# A nanobody against a Methylophilaceae cytochrome c

The target was a cytochrome c from the bacterial family Methylophilaceae, possibly a single domain of a larger protein. The site consisted of two helical stretches and the loop joining them. The binder was a 118-residue nanobody, numbered here sequentially along its chain rather than by an antibody convention.

Target sequence: MVSKIIKIALYLALGFGALTAQGEVDEDFMTTMEDLNKSLSSNISVKDGKAATAEATEMEKMFVEVEAFFVKKTDAADGVKWSQDSRELSAAILKSVVAGDFDTAQQQATSLSKTCKACHKIYKKKD

Starting nanobody: EVQLVESGGGLVQPGGSLRLSCAASDYNISDFLNGWYRQAPGKGREFVAAINKRGDLFYADSVKGRFTISRDNSKNTVYLQMNSLRAEDTAVYYCAAIDLRTSSHRYWGQGTQVTVSS

Computed backbone of the complex, before any changes:
Amino acid sequence: MVSKIIKIALYLALGFGALTAQGEVDEDFMTTMEDLNKSLSSNISVKDGKAATAEATEMEKMFVEVEAFFVKKTDAADGVKWSQDSRELSAAILKSVVAGDFDTAQQQATSLSKTCKACHKIYKKKD
Amino acid sequence: EVQLVESGGGLVQPGGSLRLSCAASDYNISDFLNGWYRQAPGKGREFVAAINKRGDLFYADSVKGRFTISRDNSKNTVYLQMNSLRAEDTAVYYCAAIDLRTSSHRYWGQGTQVTVSS
């Protein structure tokens, strides 16, 4: 989130305010996370290890916020599980990228996209 | 069979402290998200605090700075230290565990009464 100052600044320079409050899980937060997930997959596919490392790290931080959102609800255990699984996948992607294993990182990124989609679907039900 | 047993509730004056315990059996708390929820008379159950398997801590805004969740994996027990108690903290406190291994099933304890009154 804040660690993407260059991307955030470019986004704001195009006349769209993506984030009005840090750490708040809302539709803008979820859209930012989806865009980051797509960018991460693209950077893995071109083997841009520096960009993929930064993006996987940011994804991990964002999934902590999603976990907090679901943990606070009494009926969202599925959201808690999927946010934890997504965080674990983000950490695993980071490890694979650092090791130079982009084939494994790509497989993990495919799994992350599926988990992120499921998490977003649950978010829509609970918001 | 997952079982959760709360203890440590009671009557306390405003500004006082209590420590709740949640003893778990038939599972390792380190594999679960563990938490505390509370229900005041006539109200819905609300979140208080949780600790996930990585050790990340989550708190309701109303208890931040006053309550501390912790765990002791060797005793398979989750704790809630409650300081600076207020009348609005009066509720039945429930321990909960979310199975994150293969399903997202949530288990509840029986609850323990906490009453904060002059």

On the target, the first stretch ran from Val64 to Lys72, the loop from Lys73 to Ala76, and the second stretch from Ala77 to Glu88. Every structure and outcome below is a prediction, with no affinity measurement behind it. At each step, a script made one or two substitutions in the incumbent, the best design so far, and the result was compared with it.

## CDR2 and the helical face

The first step changed binder Arg54 to Trp. The arginine had formed a salt bridge with target Glu60 but also lay against the like-charged Arg87. The substitution was predicted to strengthen binding, and this design became the incumbent. Trp54 rested on target Gln84, Arg87 and Glu88, while binder Leu33 gained contact with Glu67 and binder Phe58 with Val64. Removing the repulsion and laying a broad ring over long side chains probably outweighed the lost salt bridge.

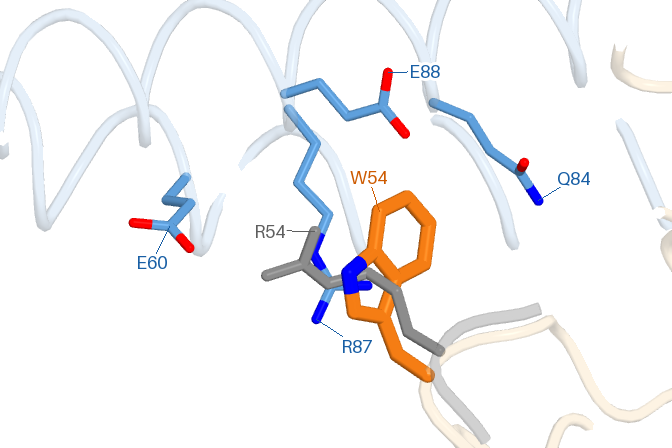
Arg54 to Trp near target Glu60, Gln84, Arg87 and Glu88, with the old side chain gray, the new one orange and target residues blue. Each close-up shows one of several predicted models, with close polar atoms joined by dashes; some don't hold up in repeat predictions, and the text doesn't count them.

The next step paired Leu33 to Val, in CDR1, with Asp56 to Gly. Leu33 had touched target Glu67, Val71 and Val80; Asp56 had bridged to Arg87 while sitting near the like-charged Glu67. The calculation disfavored the pair. Val33 only grazed the surface, Gly56 made no lasting contact, and Phe58 lost Val64, although binder Trp108 reached Thr74. Both shorter residues gave up contacts, so either could have been responsible.

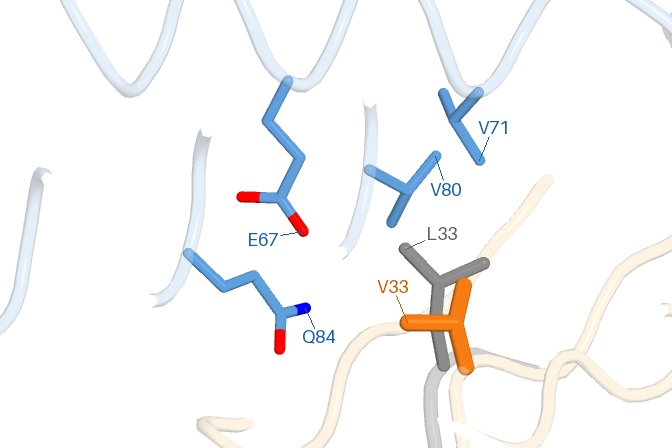
Leu33 to Val, with target Glu67, Val71, Val80 and Gln84.

Leu33 to Arg was then combined with Ile98 to Val, in CDR3. The leucine had covered target Glu67, Val71 and Val80, and the isoleucine Ala77 and Val80. The predicted effect was negative. The nanobody adopted a different pose, in which Arg33 formed salt bridges with target Asp28 and Asp35 and hydrogen bonds with Thr31 and Thr32, while Val98 brushed Thr32. Disturbing both residues over the nonpolar patch may have undermined the original pose.

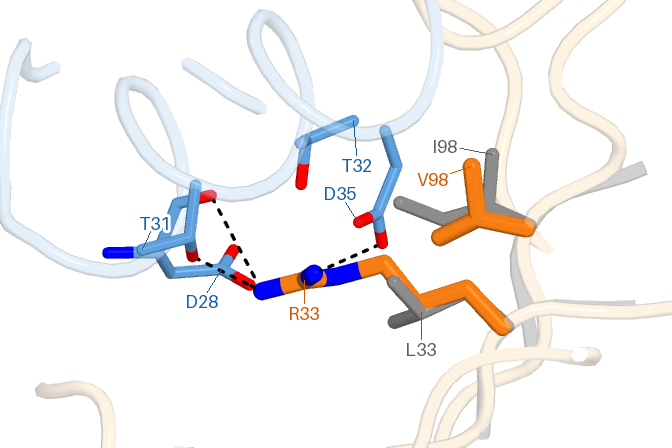
Leu33 to Arg and Ile98 to Val, with the old binder laid onto the new pose near target Asp28, Thr31, Thr32 and Asp35.

## CDR3, CDR2 and the charged borders

Another step made Leu100 to Phe and Arg106 to His. Leu100 had lain against target Val80, Lys81 and Gln84, while Arg106 hydrogen-bonded to the Lys73 backbone and touched Thr74. Predicted binding was essentially unchanged, and the incumbent stayed. Phe100 kept the same neighbors; His106 bonded to the Thr74 backbone and touched Thr74 and Ala77. Each replacement seemed to do its predecessor's job, though opposing effects could have canceled.

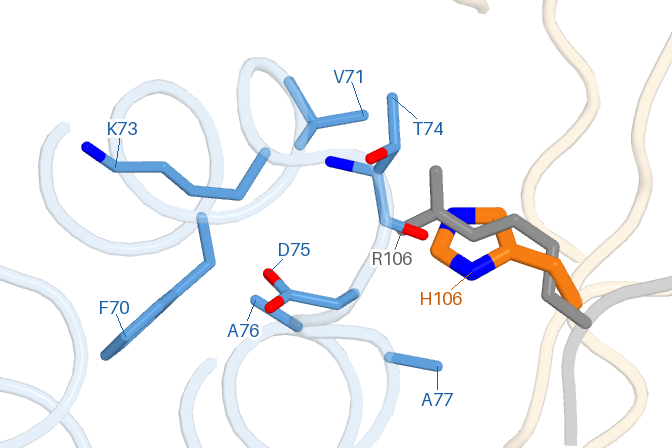
Arg106 to His beside the target loop, including Lys73, Thr74 and Ala77.

Asp56 to Thr, made alone, replaced the acid that bridged to target Arg87 near Glu67. The calculation was indifferent, and the substitution was not kept. Thr56 hydrogen-bonded to Arg87, and binder Leu33 lost its contact with Glu67. Giving up the salt bridge was plausibly offset by the new hydrogen bond and relief from repulsion.

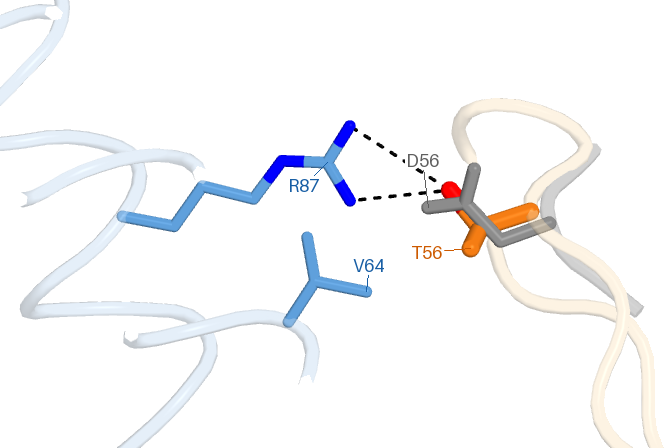
Asp56 to Thr, with target Val64 and Arg87.

Asp56 to Glu came next, together with Ser104 to Arg. The aspartate had sat between target Glu67 and Arg87, and the serine against Ala77 and Asp78. This combination was predicted to weaken binding. Glu56 retained both the salt bridge and the repulsion, whereas Arg104 found no stable partner. Binder Ser103 picked up Asp78 and Lys81, and Leu33 lost Glu67. Position 104 perhaps suited a long side chain poorly, but its effect was not isolated.

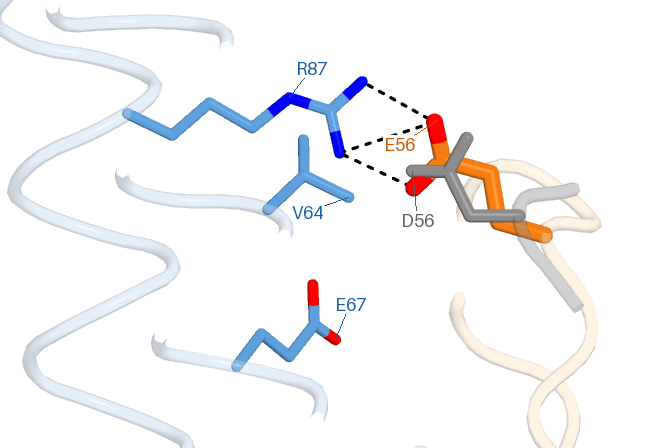
Asp56 to Glu, with target Val64, Glu67 and Arg87.

The following step joined Asn52 to Ser with Ser104 to Lys. Asn52 had touched and hydrogen-bonded to target Glu67, and Ser104 had met Ala77 and Asp78. The pair was strongly disfavored by the calculation. Ser52 only skimmed the target, and Lys104 held no consistent contact. New contacts from binder Ser103 to Lys81 and from Arg106 to the Thr74 backbone evidently did not compensate. Serine was probably too short for Glu67, and the lysine may have added to the cost.

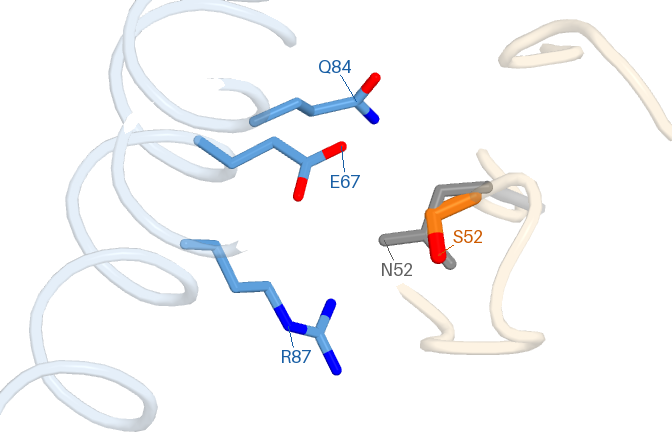
Asn52 to Ser, with target Glu67, Gln84 and Arg87.

## CDR3 along the loop and second helix

Arg106 to Asp reversed the charge of the binder residue that held the target's Lys73 backbone and Thr74. The predicted effect was strongly negative. Asp106 made only glancing contact with Ala77, and Leu33 lost Glu67. A short carboxylate cannot donate a hydrogen bond to a backbone carbonyl, which likely cost this grip on the loop; the nearby target acids Asp75 and Asp78 may also have repelled it.

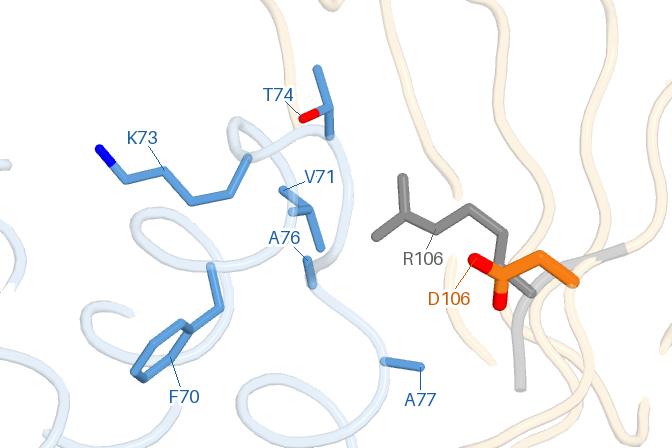
Arg106 to Asp beside the target loop, including Lys73, Thr74 and Ala77.

Leu100 to Thr was tried with Ser104 to Ala. The leucine had contacted target Val80, Lys81 and Gln84, and the serine Ala77 and Asp78. The calculation favored the pair, and both were carried forward in a new incumbent. Thr100 kept the leucine's neighbors while hydrogen-bonding to Gln84 and, through its backbone, to Lys81. Ala104 touched Ala77, Asp78 and Lys81. Threonine's methyl and hydroxyl groups plausibly suited this partly polar surface, though this step alone could not divide the credit.

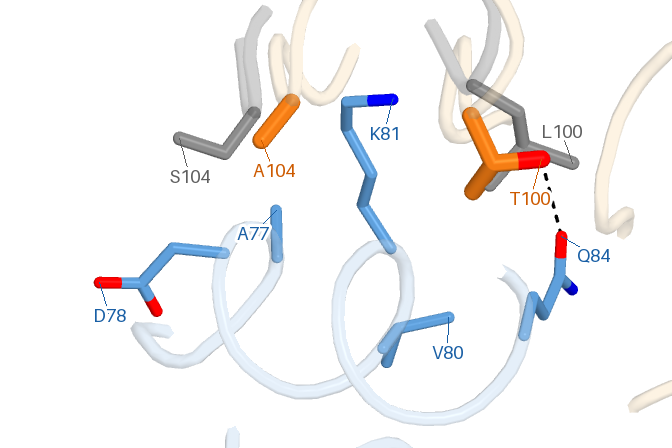
Leu100 to Thr and Ser104 to Ala, with target Ala77, Asp78, Val80, Lys81 and Gln84.

## Flanking contacts on both helices

Binder Lys53, which formed a salt bridge with target Glu88, was then changed to Arg. Predicted binding held about level, so lysine stayed. Arg53 preserved the bridge and added a hydrogen bond to Gln84, while binder Ala104 lost Ala77. Either positive side chain apparently served Glu88.

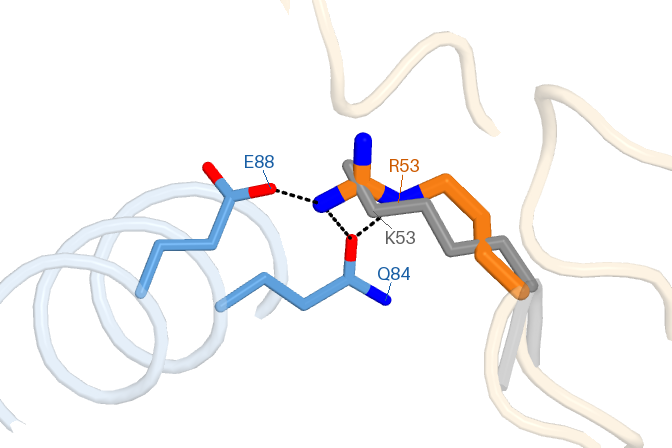
Lys53 to Arg, with target Gln84 and Glu88.

Phe58 to His altered the binder ring lying across target Val64, Glu67, Ala68 and Val71. The predicted effect was neutral, and the incumbent remained. His58 hydrogen-bonded to Glu67 and still covered Ala68 and Val71, while binder Asp56 met Val64 and no longer crowded Glu67. Polar gains seemed to balance the reduced nonpolar coverage.

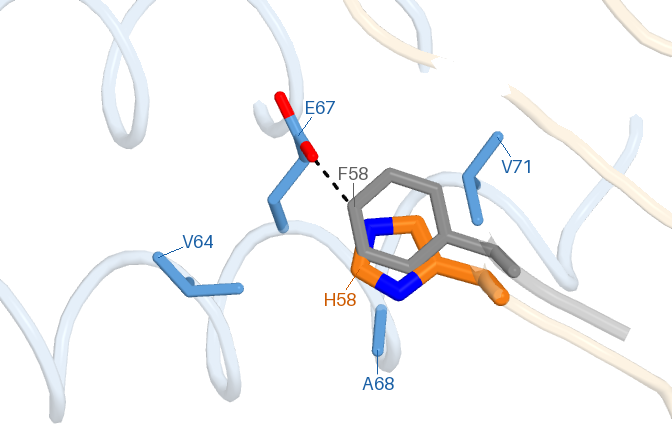
Phe58 to His, with target Val64, Glu67, Ala68 and Val71.

Ala104 to Ser restored the original residue where alanine had touched target Ala77, Asp78 and Lys81. The calculation showed no clear preference, and alanine was retained. Ser104 contacted Ala77 and Lys81. With the two small residues about equivalent, the earlier paired gain probably came mainly from Thr100.

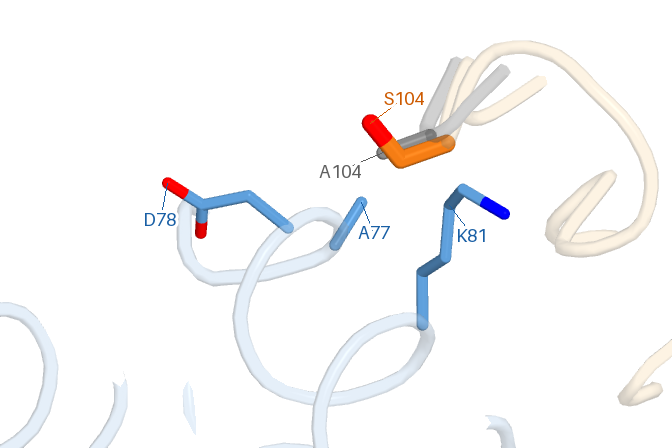
Ala104 to Ser, with target Ala77, Asp78 and Lys81.

## Around Glu67 and Val71

Leu33 to Tyr enlarged the binder residue that, in this incumbent, touched target Glu67 and Val71. The change was predicted to weaken binding. Tyr33 contacted Val71 and Val80 but no longer Glu67. That exchange did not clearly explain the result; a rigid ring may simply have fitted less well than leucine.

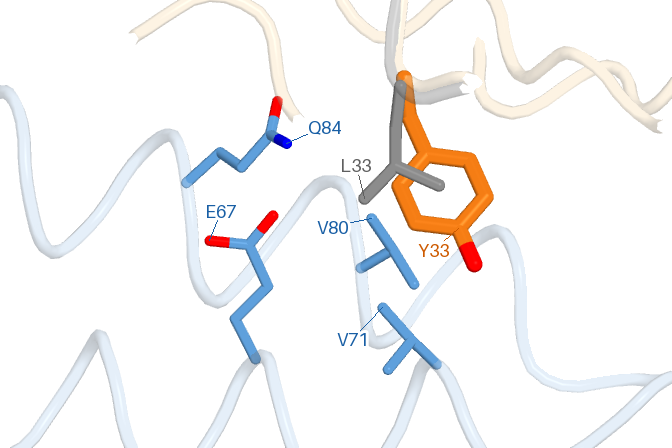
Leu33 to Tyr, with target Glu67, Val71, Val80 and Gln84.

Asn52 to Arg was accompanied by Tyr59 to Thr. Asn52 had hydrogen-bonded to target Glu67, while Tyr59 only brushed Lys72. The calculation disfavored this design. Arg52 bridged to Glu67 and touched Val64 but approached the like-charged Arg87, and Thr59 made no lasting contact. Binder Arg106 gained a bond to the Thr74 backbone, yet Lys53 lost its bridge to Glu88, and Trp54 lost Arg87 and Glu88. The long cation may have displaced its CDR2 neighbors, although Thr59 could have contributed.

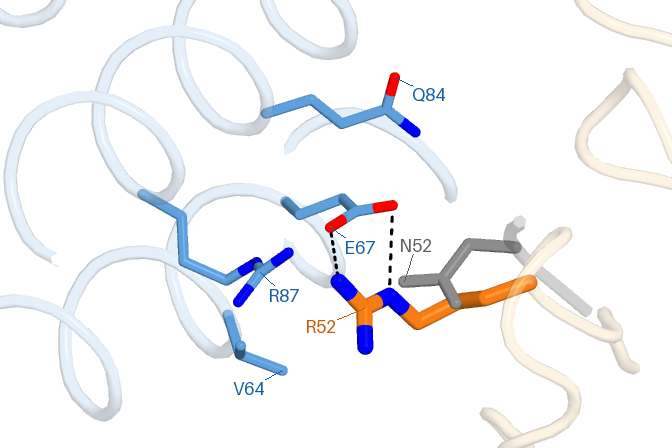
Asn52 to Arg, with target Val64, Glu67, Gln84 and Arg87.

A further step combined Ala50 to Pro with Arg106 to Asn. Ala50 had scarcely reached target Val71, while Arg106 held the Lys73 backbone and Thr74. The predicted effect was negative. Pro50 settled against Val71 as binder Phe47 lost it, and Asn106 only grazed Thr74, Asp75 and Ala77. Like aspartate, asparagine seemed too short to hold the loop, though proline might also have strained the backbone.

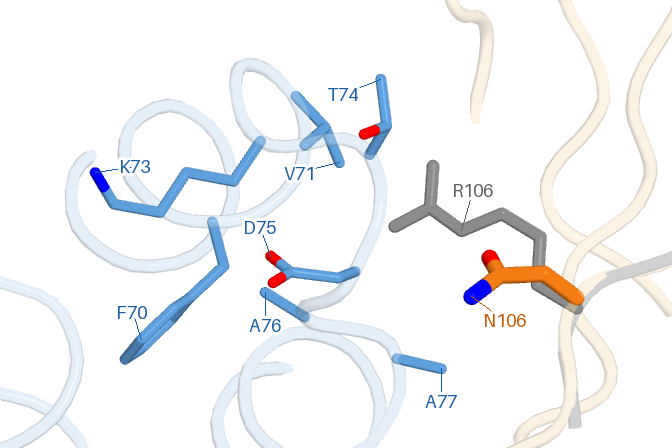
Arg106 to Asn beside the target loop, including Thr74, Asp75 and Ala77.

Leu33 to Lys was paired with Ser103 to Asp. The leucine had rested on target Glu67 and Val71, and the serine had lightly touched Lys81. Together they were predicted to weaken binding greatly. Lys33 contacted Glu67, Val71 and Val80 and formed a salt bridge with Glu67, while Asp103 had no stable partner. The contacts alone did not explain so large a loss. Burying a charge beside the valines may have been costly, as may placing an acid near target Asp78.

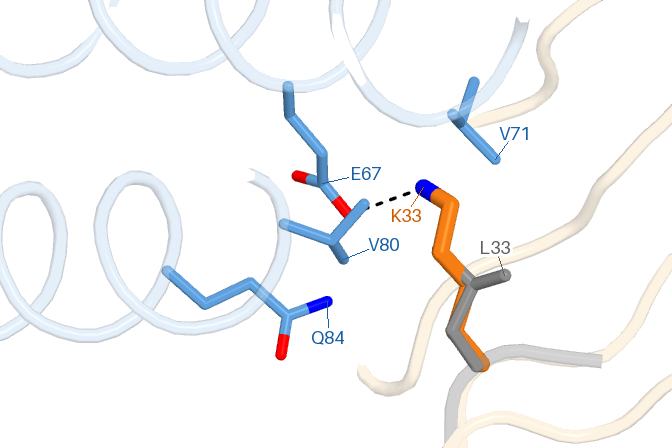
Leu33 to Lys, with target Glu67, Val71, Val80 and Gln84.

## What this target wants from a binder

The best design overall carried Arg54 to Trp, Leu100 to Thr and Ser104 to Ala. The calculation strongly favored it over the start, and its interface was predicted with confidence.

Final nanobody: EVQLVESGGGLVQPGGSLRLSCAASDYNISDFLNGWYRQAPGKGREFVAAINKWGDLFYADSVKGRFTISRDNSKNTVYLQMNSLRAEDTAVYYCAAIDTRTSAHRYWGQGTQVTVSS

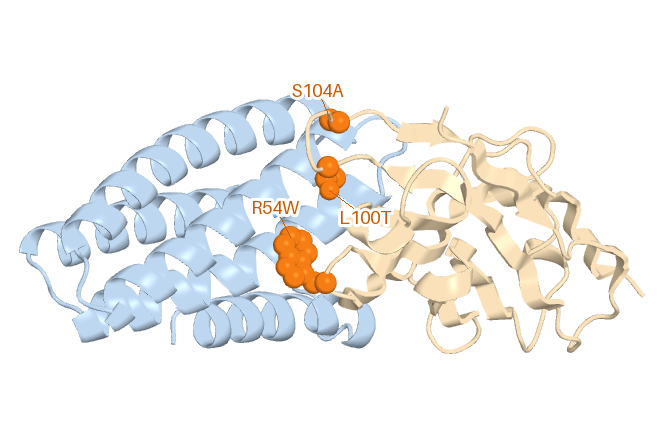
The whole final complex, with the target pale blue, the binder pale orange and side chains that differ from the start as orange spheres.

The predictions favored nonpolar cover over target Val71 and Val80, supplied by binder Leu33, Phe47, Phe58 and Ile98. Every design that replaced Leu33 fared worse, although only tyrosine was tested alone; position 58 tolerated histidine. At the target loop, binder Tyr37 bonded to the nearby Val71 backbone and joined Arg45 against Thr74, though neither was varied. Position 106 appeared to need a donor able to reach the loop backbone, such as arginine or perhaps histidine.

Along the helices, the predictions favored tryptophan at binder position 54 over target Gln84, Arg87 and Glu88, threonine at 100 to bond with Gln84, and asparagine at 52 for Glu67. Lysine or arginine at 53 served Glu88, aspartate or threonine at 56 served Arg87, and alanine or serine fitted at 104.

The features to avoid, judging by these predictions, were a positive charge beside target Arg87, a short side chain at binder position 106 (especially an acid), and probably long cations at 33 or 104. A new salt bridge was no guarantee of better predicted binding, since the designs that gained one were all disfavored.